The target is the SirA protein from Pasteurellaceae, or possibly one domain of it: MQYRLDLTGYICPLPLLMARQVLDKLEKGAILTLFLNHTSAVTDFVSLCEQQGYQLISTENSADKFILTIKK

The starting binder is an antibody Fv: VH: QVQLQQSGAEVKKPGESLKISCKGSGYSFTSDDIGWVRQMPGKGLEWMGIIDPHHSYIRYSPSFQGQVTISADKSISTAYMQWSSLKASDTAMYYCARVEIEPLSPFMWPLPSDFDIWGQGTMVTVSS VL: DIQMTQSPSTLSASVGDRVTITCRASQSIGSDLAWYQQKPGKAPKLLIYQASNLQSGVPSRFSGSESGTEFTLTISSLQPDDFATYYCQQNLVYPYTFGQGTKLEIK

Predicted structure:
């Protein structure tokens, strides 16, 4: 199943904590697309994926947001 | 009633630009996605891509990446498909279709991609 | 990309017949499959979502089932309104590919 999670209204460290909590509850193999504002550090999400064994499929940087795609 | 109204048929020459529209009404335009489907004459359906108008999040089929531009203007509840230089092989019917999304929370959505409401189609004919 | 293969390409049947159309995915897609009906000159219409769930307003003679990577659309008693082209679509991962279609014709 694929999901979107809009965290653009939050600033560090809340997006990382919320993303961790959501991924923890999702089914194995779920695909999550995260929308983050530019106050978030993409490297924190890279580290989260490495620590938890999630696959970071892609990162995108647009004018007003980062878009990350993660497979649990 | 939920409706997608597409712009009228187009007759064009190779090399010309074109922008066709898909206007949503009867629902909250930014709550749902708009997908685009091509159907060449006498052929089947081809998934071209999708836009989330709220986030301006766009994904294209690899077959159409770089060939068209999908966009939206949420202030007028309208999605667009755009060619910078038409080819004769672009002759087809183009449908827009809605993906209804039921949010899991105020900020989290599942990503269903079933097209529950379709526009009437825009016939594009490209010939010398 | 996930390929969706429909069979048969064309099916001739009479009113009242039980009709089965098959769609096979090139890899596992779970239940993430939809069925659409399209009549000539009209936009497609959603019939079945998540392999077996009937869309609102679709007659109960339509049903969907799955076994592994094979998906089946069944019309239990064919009506005149059912002569159309049918498409399956996988919606697990982008691009959300369609099958090539099955044209259901009057015998």
């Amino acid at each position: 199943m694929q999901y979107r999670l809009d965290l653009t209204g939050y600033i560090c460290p809340l997006p990382l904590l919320m993303a961790r909590q959501v991924l923890d509850k999702l089914e194995k193999g779920a695909i999550l697309t995260l929308f983050l504002n530019h106050t978030s550090a993409v490297t924190d999400f890279v580290s989260l994926c490495e620590q938890q064994g999630y696959q970071l499929i892609s990162t995108e940087n647009s004018a007003d947001k980062f878009i990350l795609t993660i497979k649990k | 009633q939920v409706q997608l109204q597409q712009s009228g048929a187009e007759v064009k020459k190779p090399g010309e630009s074109l922008k066709i529209s898909c206007k949503g009404s009867g629902y909250s335009f930014t709550s749902d996605d708009i997908g685009w489907v091509r159907q060449m004459p006498g052929k089947g359906l081809e998934w071209m891509g999708i836009i989330d108008p709220h986030h301006s999040y766009i994904r294209y089929s690899p077959s159409f990446q770089g060939q068209v531009t999908i966009s939206a203007d949420k202030s007028i509840s309208t999605a667009y498909m755009q060619w910078s230089s038409l080819k004769a092989s672009d002759t087809a019917m183009y449908y827009c279709a809605r993906v209804e999304i039921e949010p899991l929370s105020p900020f989290m959505w599942p990503l269903p991609s079933d097209f529950d409401i379709w526009g009437q189609g825009t016939m594009v004919t490209v010939s010398s | 990309d996930i390929q969706m293969t429909q069979s048969p390409s064309t099916l001739s049947a009479s009113v009242g017949d039980r009709v089965t159309i098959t769609c096979r995915a090139s890899q596992s897609i779970g239940s993430d499959l939809a069925w659409y009906q399209q009549k000539p000159g009209k936009a497609p219409k959603l019939l079945i979502y998540q392999a077996s769930n009937l869309q609102s307003g679709v007659p109960s003679r339509f049903s969907g089932s799955e076994s592994g990577t094979e998906f089946t659309l069944t019309i239990s008693s064919l009506q005149p309104d059912d002569f159309a082209t049918y498409y399956c679509q996988q919606n697990l991962v982008y691009p959300y590919t369609f099958g090539q279609g099955t044209k259901l014709e009057i015998k």

The site centres on the target's first strand, Gln2 to Asp6, with Met1 just before it. Around it lie further strand residues (Gly29, Ile31, Thr33, Phe35, Glu60, Lys65, Ile67, Thr69 and Lys71), the loop residues Tyr10 and Leu26, and Val22 in a helix.

Binder residues carry H: for the heavy chain or L: for the light chain, numbered sequentially along each, and target residues have no prefix. Every structure and effect described here comes from computer modelling, and none has been measured. Each mutant is built on and compared with the baseline, the best design up to that point.

## H:H54R/H:P110R

The starting antibody cannot be placed reliably on the target, so neither H:His54 in CDR-H2 nor H:Pro110 in CDR-H3 has contacts to go by. What happens when both become arginine?

Prediction: The effect is large and positive, and this mutant becomes the baseline. H:Arg110 lies against Met1 and Tyr3, while H:Arg54 makes no lasting contact with the target. Replacing proline may free the loop to fit along the target's first strand, but the mutations come together, so neither can be given the credit alone.

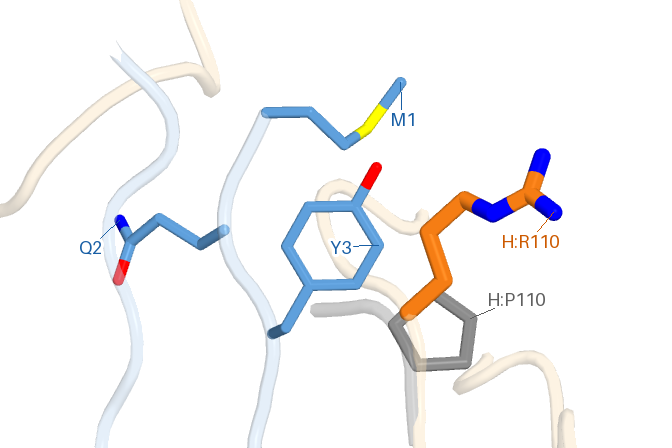
H:P110R beside Met1, Gln2 and Tyr3, with the old side chain in gray, the new one in orange and the target's residues in blue. These views use one predicted model apiece and draw its polar contacts as dashes; only those that persist from model to model count as bonds in the text.

## H:L104F

H:Leu104 in CDR-H3 rests on the ring of Tyr3. How does phenylalanine fare in its place?

Prediction: This mutant is a much poorer predicted binder, and leucine stays. The new ring still meets Tyr3, and H:Met108 gains a contact with Leu26. The contacts do not explain the loss, though a rigid ring may fit this spot less well than leucine does.

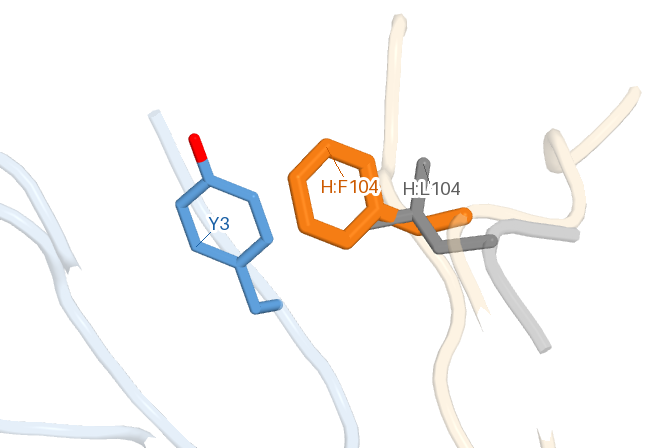
H:L104F next to the target's Tyr3.

## H:L104Y

What if the same leucine, with its contact to Tyr3, becomes tyrosine?

Prediction: The effect is negative, though less so than with phenylalanine, and the baseline stands. Again the Tyr3 contact survives and H:Met108 reaches Leu26. Both rings coincide with the same change at a nearby residue, which suggests that their bulk shifts the loop.

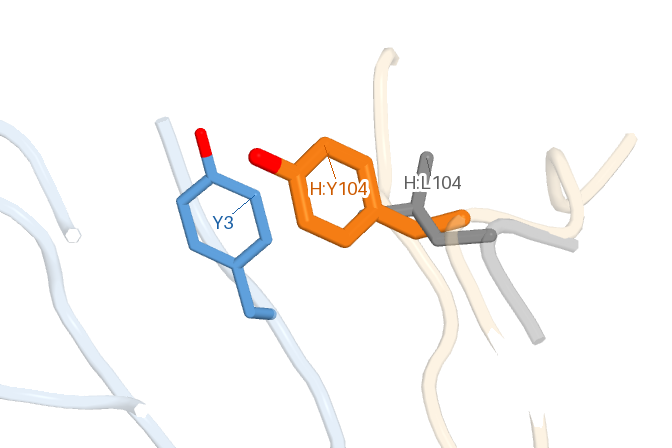
H:L104Y and the target's Tyr3.

## H:R110L

H:Arg110 lies against Met1 and Tyr3, both largely nonpolar. What does a leucine do here?

Prediction: Predicted binding falls sharply, so arginine is kept. Leucine touches the same residues, so simply reaching them is not enough. Arginine's length, flexibility or charged tip may matter, although it forms no salt bridge with the target.

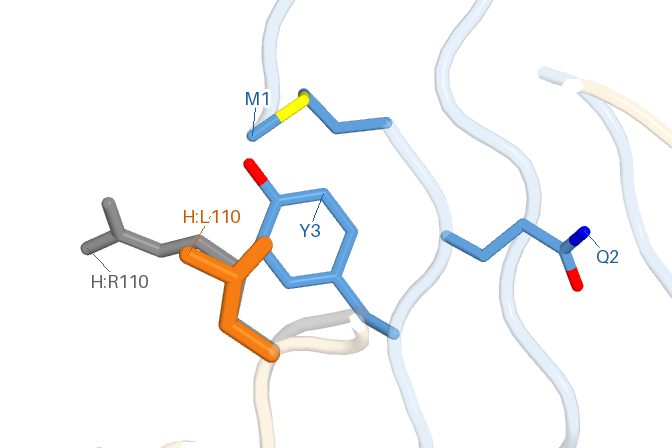
H:R110L alongside Met1, Gln2 and Tyr3 of the target.

## H:H55K

H:His55 in CDR-H2 hydrogen-bonds to Asp6 and sits against both Asp6 and Phe35, while its backbone bonds to Lys65. What follows from putting lysine here?

Prediction: There is little change, and the mutation is not carried forward. A salt bridge to Asp6 replaces the hydrogen bond, and the packing and backbone bond remain. Elsewhere, L:Asp32 gains a hydrogen bond to the Met1 backbone and L:Leu92 meets Ile31, while H:Asp52 loses its packing against Arg4. These exchanges seem to add up to no net gain.

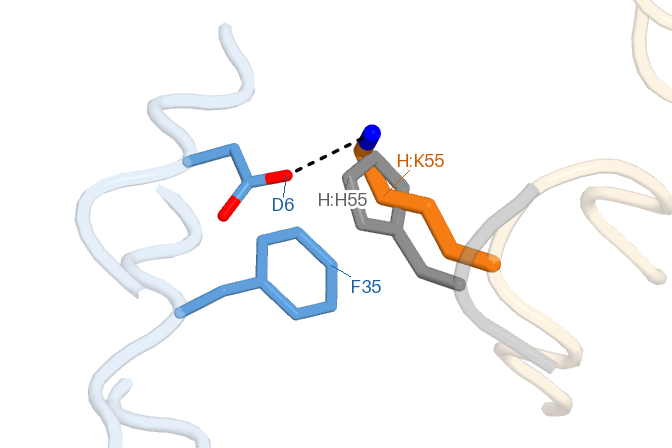
H:H55K with the target's Asp6 and Phe35.

## H:H55R

Arginine offers a broader charged group than lysine. How does it compare with H:His55, which contacts Asp6, Phe35 and Lys65?

Prediction: The effect is again neutral, and histidine remains. Arginine forms the salt bridge with Asp6 and keeps the packing and the backbone bond. A charge pair here may repay little more than the cost of drawing both charges out of water.

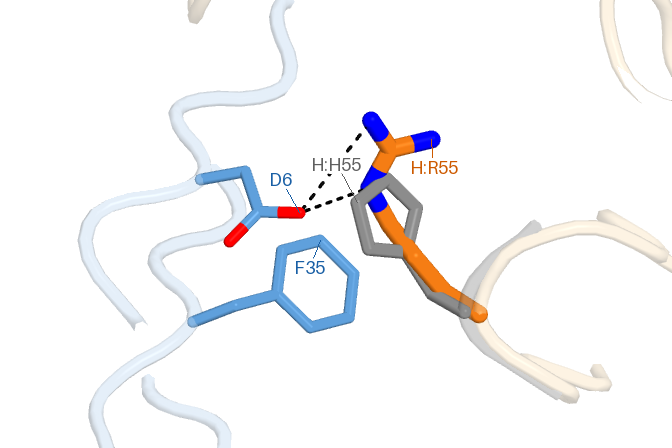
H:H55R near Asp6 and Phe35 of the target.

## L:L92Y

L:Leu92 in CDR-L3 engages the target only through a hydrogen bond from its backbone to Gln2. What does tyrosine make of this position?

Prediction: The mutant is a better predicted binder and becomes the baseline. The bond to Gln2 persists, while the tyrosine settles against Gly29 and Ile31 and hydrogen-bonds to the Gly29 backbone. L:Asp32 also gains a bond to the Met1 backbone. Glycine leaves its main chain accessible, so a long ring with a hydroxyl tip can probably use surface that leucine left largely uncovered.

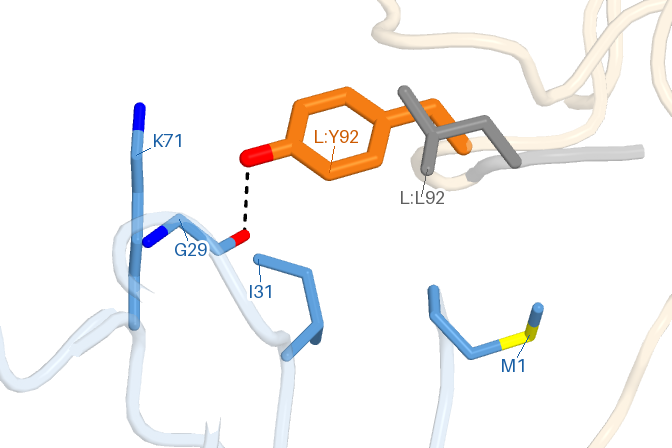
L:L92Y among the target's Met1, Gly29, Ile31 and Lys71.

## H:M108F

H:Met108 in CDR-H3 nestles against Tyr3, Leu5 and Val22, a hydrophobic patch between strand and helix. What is the effect of phenylalanine?

Prediction: The mutant is about level with the baseline, which keeps methionine. The ring covers the same residues, and H:Phe107 picks up packing against Asp6. The patch appears to accept either a flexible or an aromatic hydrophobic side chain.

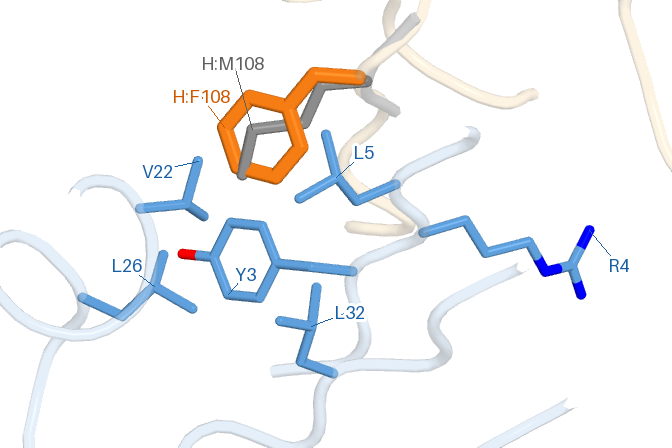
H:M108F with Tyr3, Arg4, Leu5, Val22, Leu26 and Leu32 of the target.

## H:R59Q

H:Arg59 in CDR-H2 forms a salt bridge with Glu60. What happens with the shorter, uncharged glutamine?

Prediction: It makes no real difference, and arginine stays. Glutamine only grazes Glu60, so the salt bridge is lost at no clear cost. That pair probably contributes little, as is common for charges that water can reach.

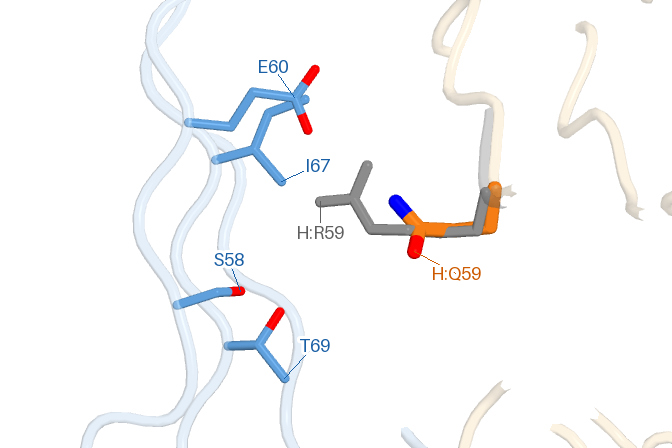
H:R59Q facing the target's Ser58, Glu60, Ile67 and Thr69.

## H:R110G

Glycine would remove the side chain that H:Arg110 lays against Met1 and Tyr3. How does the design respond?

Prediction: The effect is negative, and the mutation is dropped. Glycine makes only faint contact with Met1, Gln2 and Tyr3, so lost packing is a likely cause. Yet the penalty is milder than leucine's was on an earlier baseline, hinting that an ill-suited side chain costs more here than none.

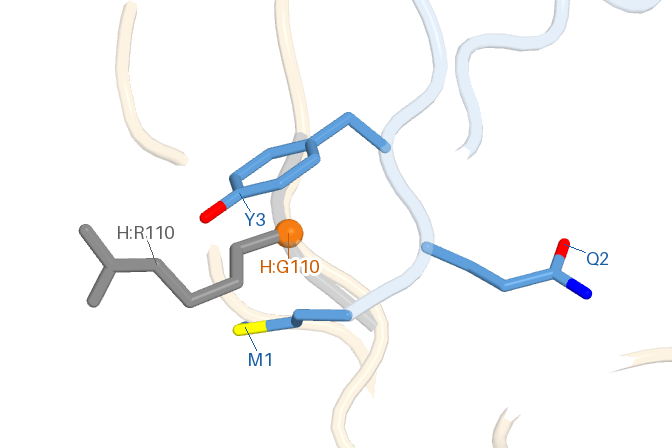
H:R110G close to Met1, Gln2 and Tyr3 of the target.

## H:R110Y

Tyrosine is large, like arginine, but rigid and uncharged. How does it do in place of H:Arg110, against Met1 and Tyr3?

Prediction: The result is a far poorer predicted binder, so arginine is retained. Tyrosine reaches both residues, but H:His55 loses its packing against Asp6. That distant change suggests that the ring may disturb how the antibody sits on the strand.

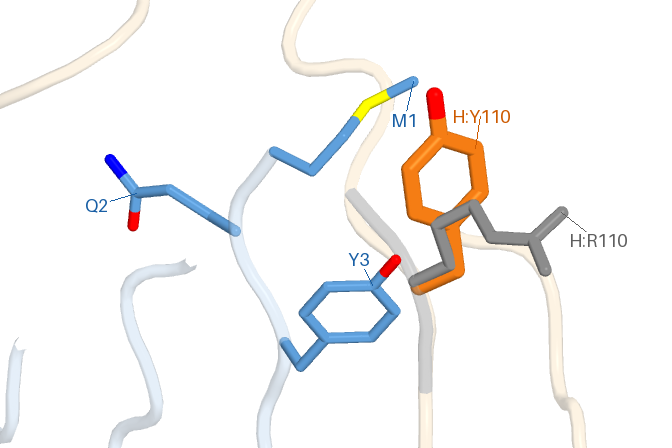
H:R110Y beside the target's Met1, Gln2 and Tyr3.

## H:H55F

H:His55 offers Asp6 a hydrogen bond that phenylalanine cannot make, and it also touches Phe35 and Lys65. What comes of swapping one ring for the other?

Prediction: Predicted binding is essentially unchanged, and the baseline holds. The side-chain hydrogen bond disappears, while packing against Asp6 and Phe35 and the backbone bond to Lys65 remain. All the residues tried here share those contacts, which probably matter more than a polar link to Asp6.

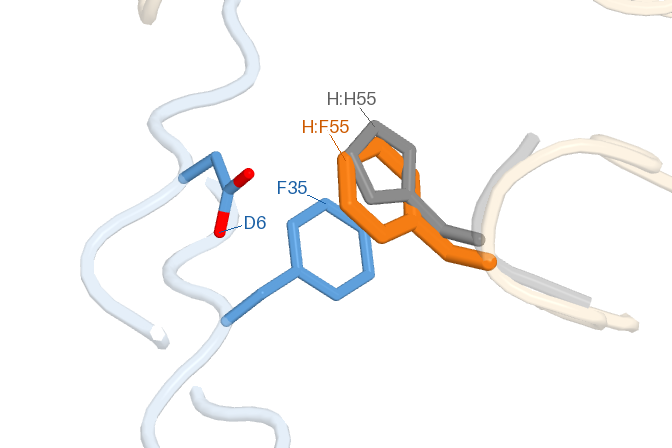
H:H55F by Asp6 and Phe35 of the target.

## H:D114G

H:Asp114, near the end of CDR-H3, has no persistent contact with the target. What does glycine do there?

Prediction: The effect is positive, and this mutant is the new baseline. Glycine does not engage the target either, but nearby H:Pro112 now rests against Met1. The benefit is presumably indirect: a more pliable backbone, or the removal of a negative charge, may let the loop settle closer.

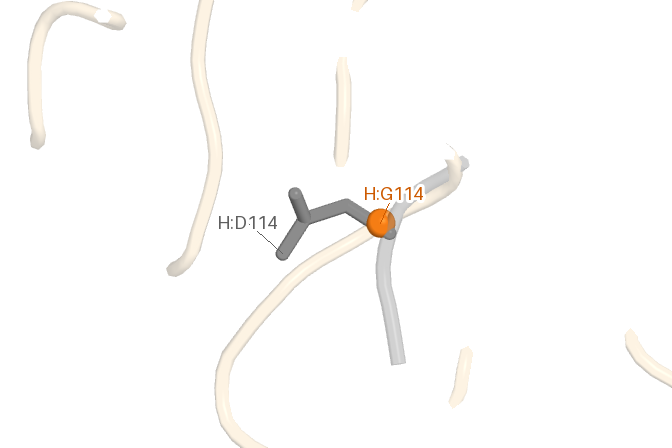
H:D114G, with no target residue near enough to be drawn.

## H:F107M

H:Phe107 in CDR-H3 leans on Tyr10, and its backbone hydrogen-bonds to that of Asp6. How does methionine compare?

Prediction: The two are about equal, and phenylalanine is kept. Methionine preserves both interactions and also reaches the target's Met18. The added reach may merely make up for the lost surface of the ring.

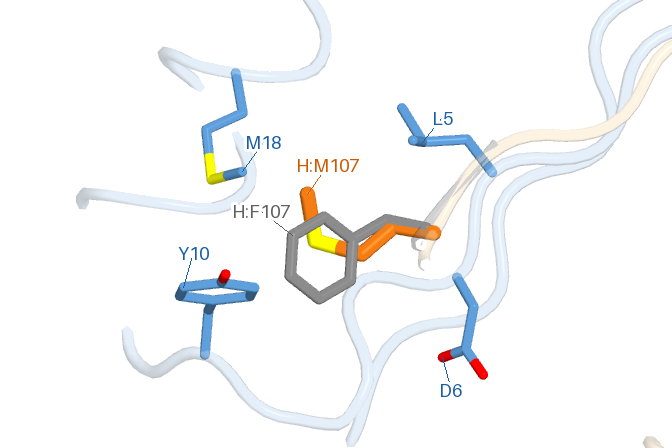
H:F107M among the target's Leu5, Asp6, Tyr10 and Met18.

## H:R110Y with H:Gly114

The baseline now has glycine at H:114, and H:Arg110 still lies against Met1 and Tyr3. How does tyrosine at H:110 fare in this altered loop?

Prediction: The effect is strongly negative once more, and arginine stays. Tyrosine keeps the Met1 and Tyr3 contacts, but this time H:Leu111 loses its packing against Tyr3. A similar penalty on both baselines suggests that the ring itself suits this position poorly.

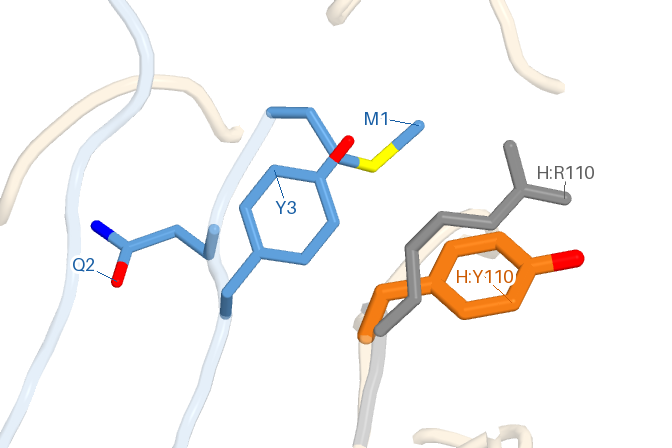
H:R110Y on the H:Gly114 baseline, with the target's Met1, Gln2 and Tyr3.

## H:L111I

H:Leu111 in CDR-H3 lies along Gln2, Tyr3 and Arg4, with a hydrogen bond between its backbone and that of Gln2. What changes with its isomer, isoleucine?

Prediction: Very little changes, and leucine remains. Isoleucine makes the same contacts, so the position of the side-chain branch seems unimportant here.

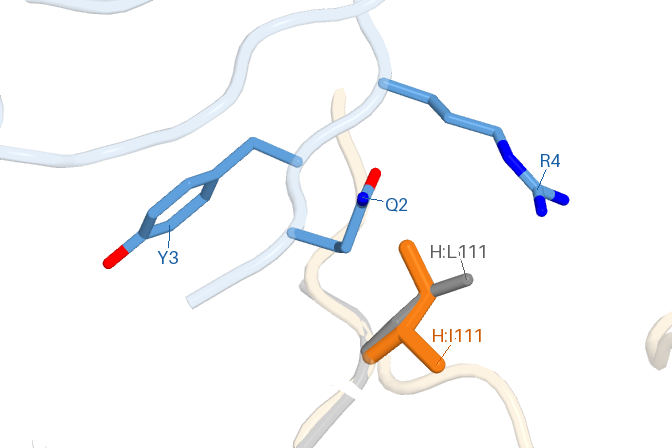
H:L111I along Gln2, Tyr3 and Arg4 of the target.

## The resulting design

The best design carries H:H54R/H:P110R/H:D114G/L:L92Y. It is a far better predicted binder than the start, and its interface is modelled with confidence.

Its sequence is: VH: QVQLQQSGAEVKKPGESLKISCKGSGYSFTSDDIGWVRQMPGKGLEWMGIIDPRHSYIRYSPSFQGQVTISADKSISTAYMQWSSLKASDTAMYYCARVEIEPLSPFMWRLPSGFDIWGQGTMVTVSS VL: DIQMTQSPSTLSASVGDRVTITCRASQSIGSDLAWYQQKPGKAPKLLIYQASNLQSGVPSRFSGSESGTEFTLTISSLQPDDFATYYCQQNYVYPYTFGQGTKLEIK

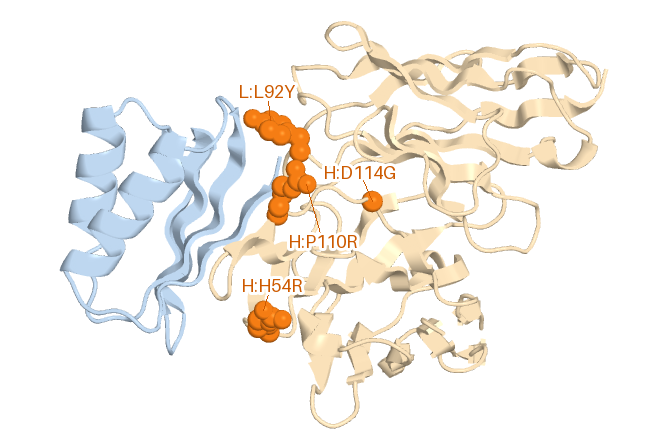
The whole final complex, with the target in pale blue, the binder in pale orange and the side chains that differ from the start as orange spheres.

## What this target wants

The predictions favor a CDR-H3 that runs along the target's first strand, with the backbones of H:Phe107, H:Trp109 and H:Leu111 hydrogen-bonded to those of Asp6, Arg4 and Gln2. Arg4 is also held by salt bridges from H:Asp33 and H:Asp52, a hydrogen bond from L:Tyr94, and packing from H:Tyr57 and H:Trp109, though no mutant tests these side chains.

The clearest preferences lie beside Met1 and Tyr3: arginine at H:110 and leucine at H:104. The models also favor tyrosine at L:92, where it covers Gly29 and Ile31 and bonds to the target's backbone, and glycine over aspartate at H:114, away from the target.

Other positions are more forgiving. Either methionine or phenylalanine serves at H:107 and H:108, and either leucine or isoleucine at H:111. Adding a salt bridge at H:55 or removing one at H:59 hardly alters predicted binding. The changes to avoid are phenylalanine or tyrosine at H:104 and glycine, leucine or tyrosine at H:110, with the last two especially costly in the models.